Antibody Fv variants against Psychrobacter excisionase

The surface covered by the binder on the excisionase from Psychrobacter was made of helices and adjoining loops, with a mixture of hydrophobic, polar and charged side chains. All structures were computed, and every outcome was a prediction drawn from a modelled interface rather than a measurement.

Target sequence: MKGIYYTTQDIKDIFQWKSSDTIKQRQKSGFLPKPDIKGRPNKWLKVKIDAIVGIDTDPEIQDKLTK

Starting Fv: VH: EVQLVESGGGLVQPGGSLRLSCAASGFTFSDSYMNWVRQAPGKGLEWVGEIANVNNLYTTHYAESVKGRFTISRDDSKNSLYLQMNSLKTEDTAVYYCARNLRGGYRRGEPVDPENPWGQGTTVTVSS VL: DIVMTQTPLSLSVTPGQPASISCKSSQSVVVLKRITYLNWVLQKPGQSPQRLIYEASKRDSGVPDRFSGSGSGTDFTLKISRVEAEDVGVYYCMQALPPPTFGQGTKLEIK

The predicted pose of the binder on its target:
Amino acid sequence: MKGIYYTTQDIKDIFQWKSSDTIKQRQKSGFLPKPDIKGRPNKWLKVKIDAIVGIDTDPEIQDKLTK
Amino acid sequence: EVQLVESGGGLVQPGGSLRLSCAASGFTFSDSYMNWVRQAPGKGLEWVGEIANVNNLYTTHYAESVKGRFTISRDDSKNSLYLQMNSLKTEDTAVYYCARNLRGGYRRGEPVDPENPWGQGTTVTVSS
Amino acid sequence: DIVMTQTPLSLSVTPGQPASISCKSSQSVVVLKRITYLNWVLQKPGQSPQRLIYEASKRDSGVPDRFSGSGSGTDFTLKISRVEAEDVGVYYCMQALPPPTFGQGTKLEIK
Repeated sequence: MKGIYYTTQDIKDIFQWKSSDTIKQRQKSGFLPKPDIKGRPNKWLKVKIDAIVGIDTDPEIQDKLTK
Repeated sequence: EVQLVESGGGLVQPGGSLRLSCAASGFTFSDSYMNWVRQAPGKGLEWVGEIANVNNLYTTHYAESVKGRFTISRDDSKNSLYLQMNSLKTEDTAVYYCARNLRGGYRRGEPVDPENPWGQGTTVTVSS
Repeated sequence: DIVMTQTPLSLSVTPGQPASISCKSSQSVVVLKRITYLNWVLQKPGQSPQRLIYEASKRDSGVPDRFSGSGSGTDFTLKISRVEAEDVGVYYCMQALPPPTFGQGTKLEIK
């Protein structure tokens, strides 16, 4: 049930961004890192985004990253 | 008692390097995100950068003004935070403070210590 | 970057009277629909900064209850119900999303 990635829509929901243009702007400014997986949708590792938010990543997800 | 003590400041020429340290005590250092914040003489506060805890893979973020020149690191076994400053400019002249997680609030359902002490600061002067 | 705008930039208050400082962010500082990354920081003369309020309205340990924070989204207020001589200093609002940014500061003086 818990994946290790956020999608583009998850990013918009987390930061309350209305458009994908904001995603591009925030990547250009360096706030949002490049996707870890490029695709439809793009995906970012939860641990990286959670660090921006300032929260600890779920231990179950960390266990997946170390195995 | 929570304490943060910065050290390593001094006078350095433009283009030089300096390494700052912050010794932490009185809290679980390894759980905390840690920050460097600076204040130029007579100016306001400016965030320099941040390093996450082990749970978030020690992810770092930097202010654009220092990106590529400054590196934040930590040693959880020594309760220590570091700032390596390279290619120093006169604009980097400031008092440098270390501080705990600037966001405050909760982590994994547990309260983060609501006290957010800043250290006393260490002065860096970049001058010819 | 999220721009933080404080008003007023200077405030002179008779002891015992209230004070109010406004802070406006250029973008919402709310994350996950519930976490408001807005802090108030005081720097007293000759001292290191100290956090007073986090998450817009929560007082740090040891902060007197005459300090209160309020607001949501982009508009925030710090109130001091009765100013005391020890409250002199520069008050900053700051948003805590990377890169964290500070307002210009509000210098509080006793009249």

Binder residues are marked VH or VL and numbered sequentially along each chain. Each variant was made from, and compared with, the best design so far, called the reference. The first reference was the starting Fv, which could not be placed reliably on the target.

The first variant combined a charge reversal in CDR-H3, VH p.Arg108Glu, with a larger aromatic side chain in CDR-L1, VL p.Val30Tyr. Neither original residue had defined contacts. The ranking hardly moved, and the placement remained uncertain.

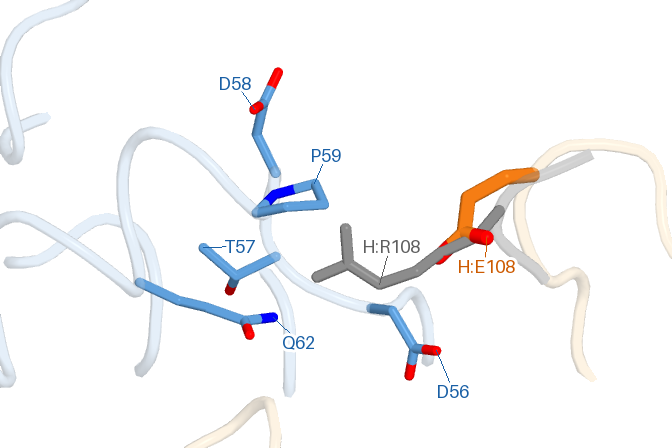
VH p.Arg108Glu is shown with the old side chain in gray, the new one in orange, and target Asp56, Thr57, Asp58, Pro59 and Gln62 in blue. These views use one predicted model apiece and draw its polar contacts as dashes; the text follows the consensus of the predictions, so the two can differ.

VH p.Asn101Gly removed a CDR-H3 amide with no known partner. This variant ranked about level with the reference and still lacked a dependable pose.

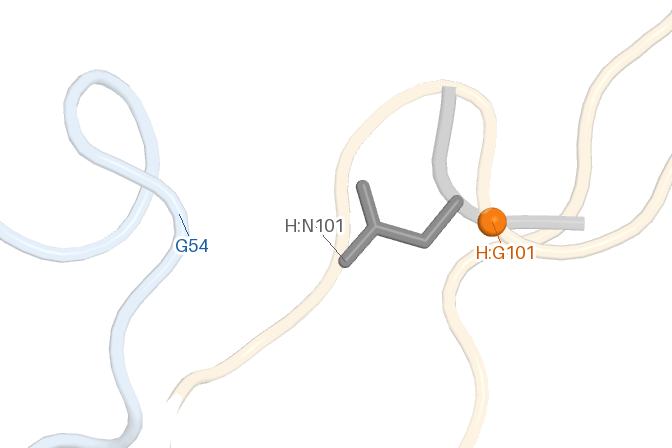
VH p.Asn101Gly is shown with target Gly54.

In CDR-H2, VH p.Thr59Lys exchanged a short polar side chain for a long, positively charged one. It ranked lower, and no reliable contacts were available to explain why.

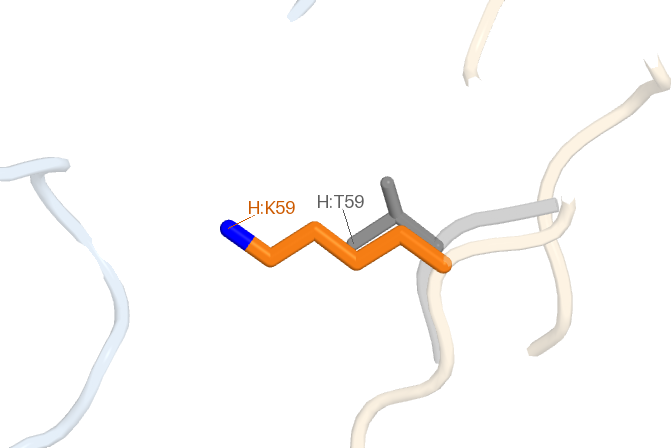
VH p.Thr59Lys is shown with the old binder overlaid on the new pose.

VH p.Asn53Ser shortened another polar residue in CDR-H2. The rank was essentially unchanged, and the binding position stayed unresolved.

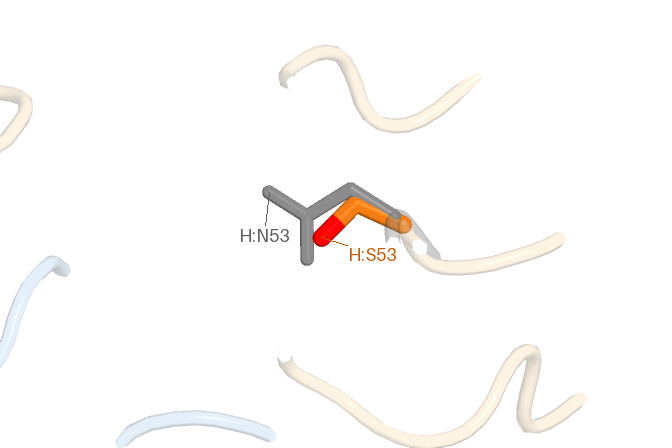
VH p.Asn53Ser is shown with the previous binder superimposed on the new pose.

VH p.Arg103Met replaced a charged CDR-H3 side chain, which had no assigned contacts, with a nonpolar one. The variant ranked lower. Without a trustworthy pose, the cause could not be traced.

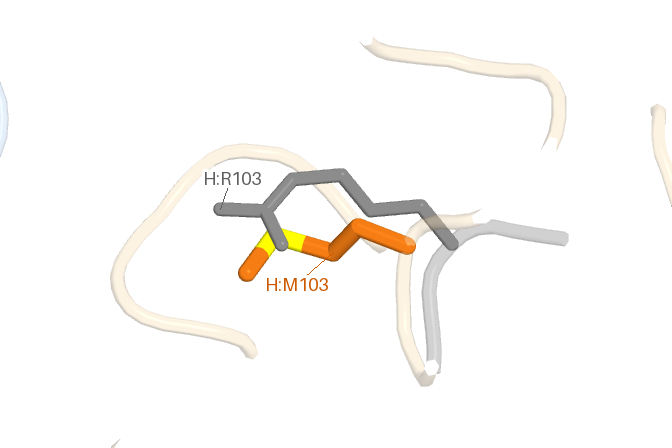
VH p.Arg103Met is shown with the old binder laid onto the new pose.

Still on the starting Fv, VH p.Tyr106Arg in CDR-H3 was paired with VL p.Pro98Leu in CDR-L3. The pair ranked higher and became the reference. A defined interface emerged, in which VH Arg106 formed a backbone-to-backbone hydrogen bond with target Asp56 and VL Leu98 rested against target Ile52. Positive charge near an aspartate and leucine against a hydrophobic helix residue were both plausible benefits, but their effects were not separated.

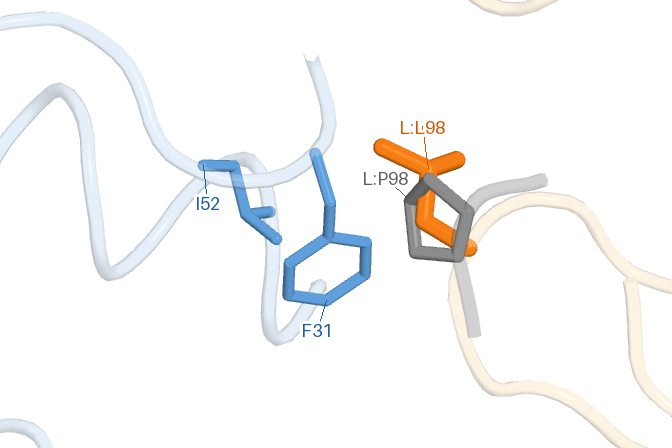
VL p.Pro98Leu is shown with target Phe31 and Ile52.

VH p.Gly105Arg added a long basic side chain to CDR-H3, where glycine had only grazed target Gly54. It ranked higher and was carried forward. VH Arg105 formed a salt bridge with target Asp56, as VH Arg107 now did too, and VH Arg106 gained a main-chain hydrogen bond with target Gly54. Charge pairing probably helped to seat the loop along the target backbone.

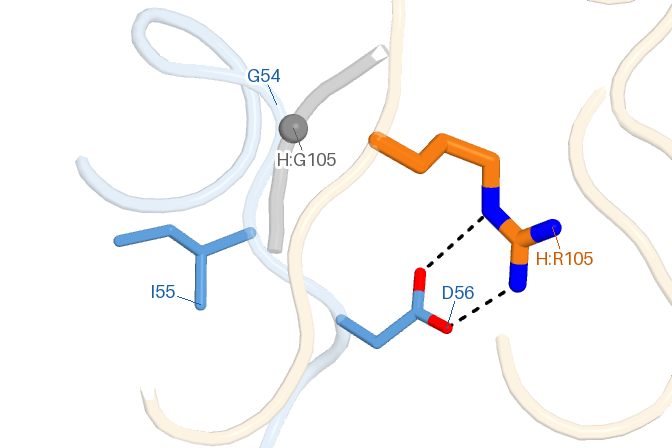
VH p.Gly105Arg is shown with target Gly54, Ile55 and Asp56.

VH p.Gly104Pro put a rigid ring in place of the neighbouring glycine, which lightly contacted target Gly54. The ranking stayed about the same, and the reference was retained. Proline merely brushed target Val53 and Gly54, apparently adding little.

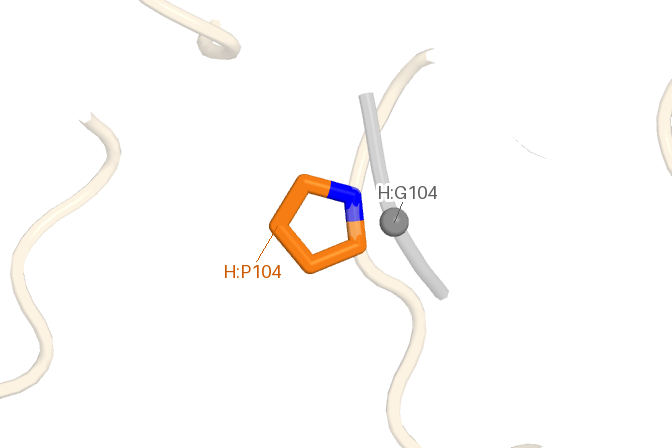
The site of VH p.Gly104Pro is shown in close-up.

VH p.Glu115Asp shortened an acidic CDR-H3 residue that had no persistent contact with the target. The variant ranked alongside the reference and was not adopted. Aspartate found no steady partner either, consistent with a conservative change outside the interface.

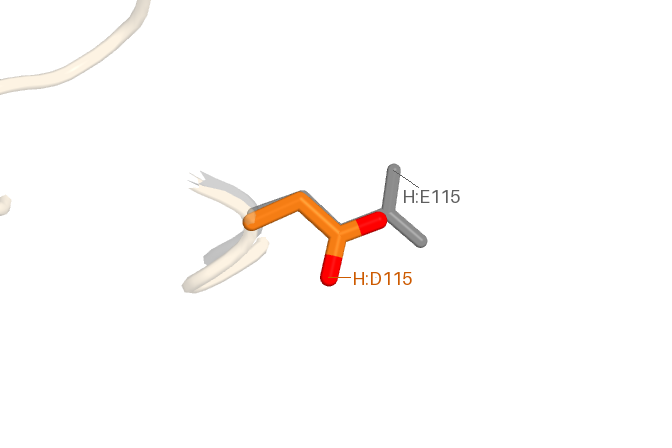
The site of VH p.Glu115Asp is shown in close-up.

VL p.Gln27Glu placed a negative charge in CDR-L1, where glutamine lay against target Arg26 and hydrogen-bonded to it. This mutation ranked lower. Glutamate kept the packing and made a salt bridge with the same arginine, so the contacts did not explain the decline. The cost of stripping water from a carboxylate may have outweighed the new attraction.

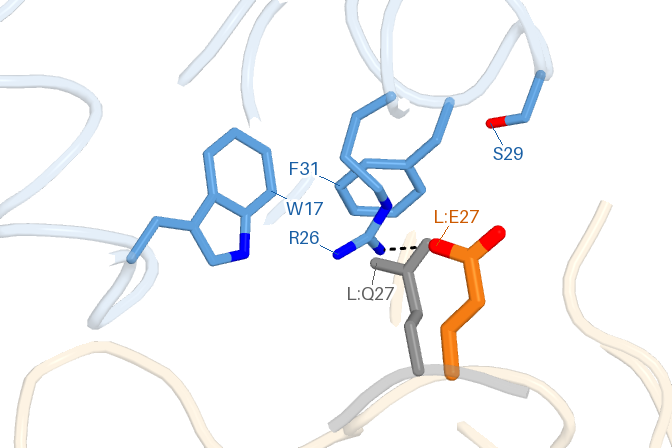
VL p.Gln27Glu is shown with target Trp17, Arg26, Ser29 and Phe31.

VL p.Val31Leu enlarged a CDR-L1 residue that sat against target Phe15. The result ranked far lower. Leucine still reached the phenylalanine, but VL Leu97 lost its contact with target Ile52, suggesting that the extra bulk disturbed a close hydrophobic fit.

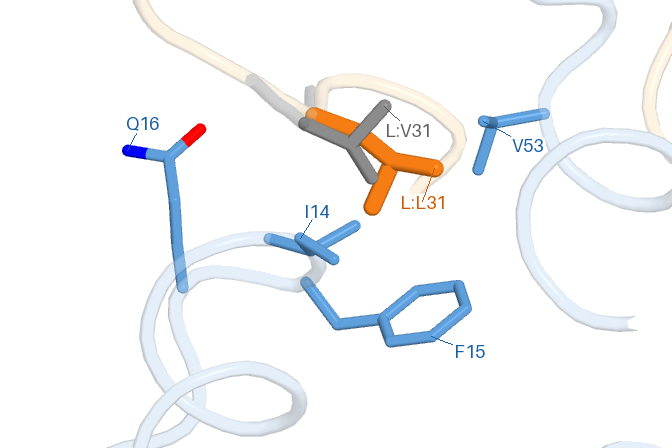
VL p.Val31Leu is shown with target Ile14, Phe15, Gln16 and Val53.

VH p.Arg105Lys was combined with VL p.Tyr37Leu in CDR-L1. The arginine had paired with target Asp56, while the tyrosine had leaned on target Val53 and hydrogen-bonded to its backbone. The variant ranked about equally, leaving the reference in place. Both new residues made only faint contact with those partners, and packing was lost between VL Ile2 and target Phe31 and between VL Leu32 and target Val53. New hydrogen bonds, from VH Asn56 to target Asp56 and from the VL Lys33 backbone to target Gln16, may have compensated.

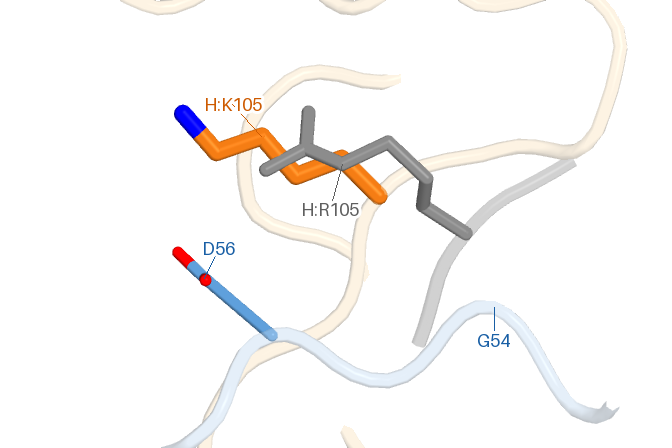
VH p.Arg105Lys is shown with target Gly54 and Asp56.

VH p.Arg105Lys was then paired with VL p.Leu97Ile, at a CDR-L3 leucine that contacted target Phe31, Ile52 and Val53. This combination ranked far lower. Lysine preserved the salt bridge to target Asp56, but isoleucine retained only target Phe31. VL Ile2, Gln27 and Val31 also lost packing, while VH Asn53 and Asn56 gained hydrogen bonds. Because the lysine had been tolerated in the preceding variant, isoleucine's branching near the backbone was the likelier cause, although it was not tested alone.

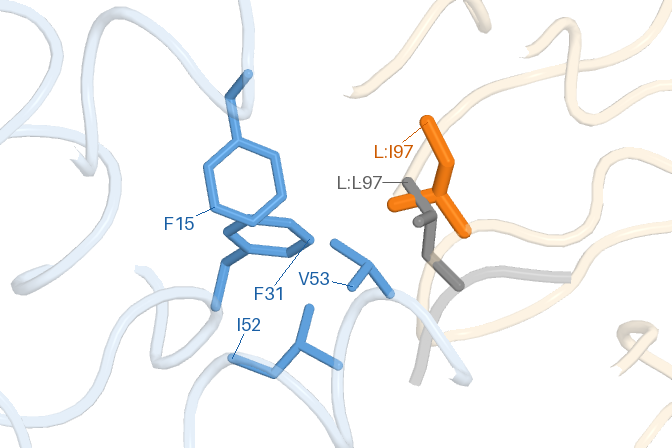
VL p.Leu97Ile is shown with target Phe15, Phe31, Ile52 and Val53.

VL p.Tyr37Arg replaced the tyrosine that packed against target Val53 and bonded to its backbone. The variant ranked higher and became the reference. Arginine kept the hydrogen bond without the packing. VH Asn56 switched its hydrogen bond from the target Thr57 backbone to target Gln62, and the VL Lys33 backbone bonded to target Gln16, while VL Leu32 and Leu97 lost contact with target Val53 and Ile52, respectively. The aromatic ring thus seemed dispensable, and a flexible hydrogen-bond donor may have let the surrounding loops settle more favorably.

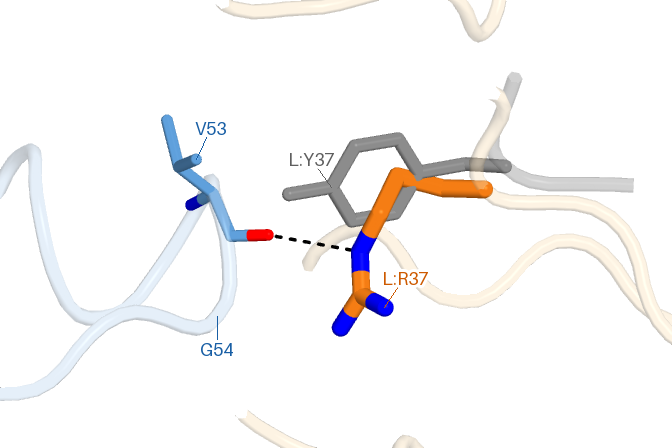
VL p.Tyr37Arg is shown with target Val53 and Gly54.

VH p.Arg106Tyr and VL p.Leu98Pro restored two starting residues. The arginine had made main-chain hydrogen bonds with target Gly54 and Asp56, and the leucine had packed against target Ala51 and Ile52, with a main-chain bond to the latter. Together the reversions ranked far lower. Tyrosine kept the backbone bonds and touched target Ile55, whereas proline contacted target Phe31 and Ile52 without the hydrogen bond. The pose shifted, costing VH Asn56, VH Leu57 and VL Ile2 their contacts with target Gln62, Thr66 and Phe31. Proline's lack of a backbone NH offered one explanation, but the charge lost from VH could also have mattered.

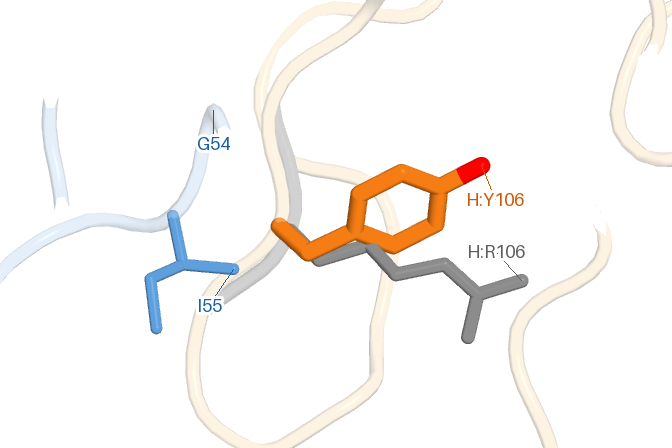
VH p.Arg106Tyr is shown with target Gly54 and Ile55.

In CDR-H1, VH p.Tyr33Arg introduced a positive charge where tyrosine had marginal contact with target Asp56. It ranked lower. The new arginine remained just as peripheral, and VH Arg107 lost its packing against that aspartate, perhaps because the region was already crowded with positive charge.

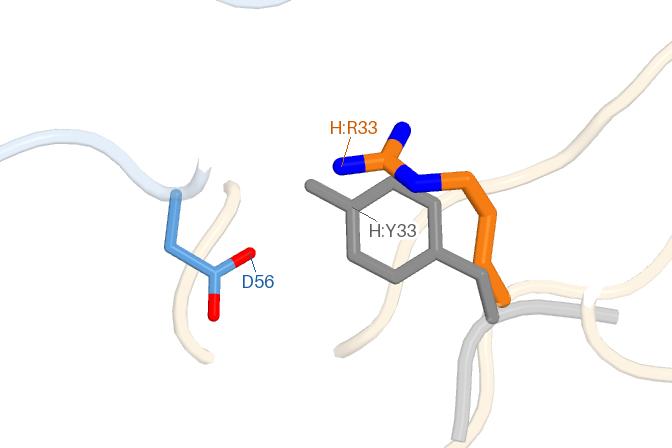
VH p.Tyr33Arg is shown with target Asp56.

VH p.Arg105Ser and VL p.Lys33Asp changed a salt-bridge partner of target Asp56 and a CDR-L1 residue whose backbone bonded to target Gln16. The variant ranked far lower than the reference. Both interactions disappeared, with serine only skimming target Gly54 and Ile55, and aspartate target Val53 and Ile55. VH Leu57 also left target Thr66, and VH Arg106 lost its bond to target Gly54. The missing salt bridge probably contributed, though neither mutation was isolated.

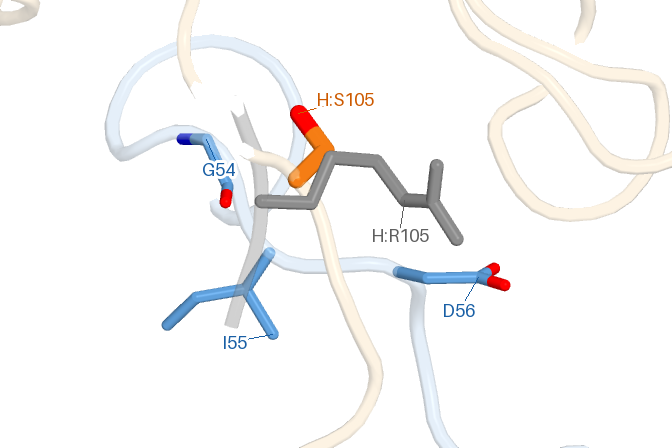
VH p.Arg105Ser is shown with target Gly54, Ile55 and Asp56.

The best design overall carried VH p.Gly105Arg, VH p.Tyr106Arg, VL p.Tyr37Arg and VL p.Pro98Leu. It ranked far higher than the starting Fv, and its interface was predicted with confidence.

Final Fv: VH: EVQLVESGGGLVQPGGSLRLSCAASGFTFSDSYMNWVRQAPGKGLEWVGEIANVNNLYTTHYAESVKGRFTISRDDSKNSLYLQMNSLKTEDTAVYYCARNLRGRRRRGEPVDPENPWGQGTTVTVSS VL: DIVMTQTPLSLSVTPGQPASISCKSSQSVVVLKRITRLNWVLQKPGQSPQRLIYEASKRDSGVPDRFSGSGSGTDFTLKISRVEAEDVGVYYCMQALLPPTFGQGTKLEIK

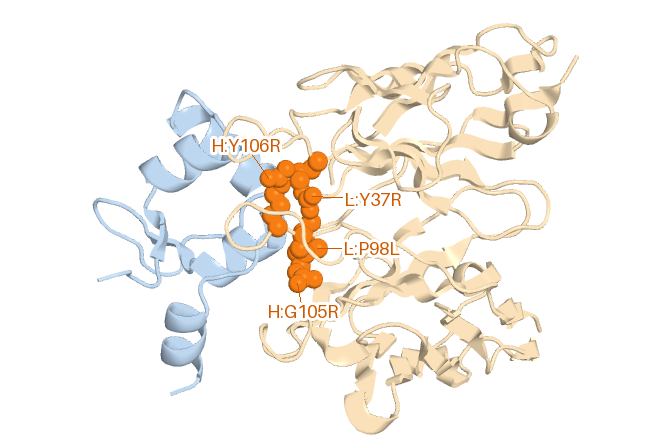
The whole final complex is shown with the target in pale blue, the binder in pale orange, and side chains that differ from the start as orange spheres.

The predictions favored a basic CDR-H3 along the target loop around Asp56. VH Arg105 and Arg107 supplied salt bridges, VH Arg106 paired through its backbone, and VH Arg103 hydrogen-bonded to the backbone of target Ala51 and Ile52. They also favored aliphatic side chains at VL Ile2, Val31, Leu32, Leu97 and Leu98, covering target Ile14, Phe15, Phe31, Ala51, Ile52, Val53 and Ile55. The preferred polar partners were neutral VL Gln27 for target Arg26 and flexible VL Arg37 for the target Val53 backbone, while VH Asn56 and Leu57 extended the interface to target Gln62 and Thr66.

The predictions disfavored extra bulk at VL 31, glutamate at VL 27 and a further arginine at VH 33, as well as lysine at VH 59 and methionine at VH 103 in the starting Fv. On the weaker evidence of paired mutations, they also argued against isoleucine at VL 97, tyrosine at VH 106 with proline at VL 98, and serine at VH 105 with aspartate at VL 33.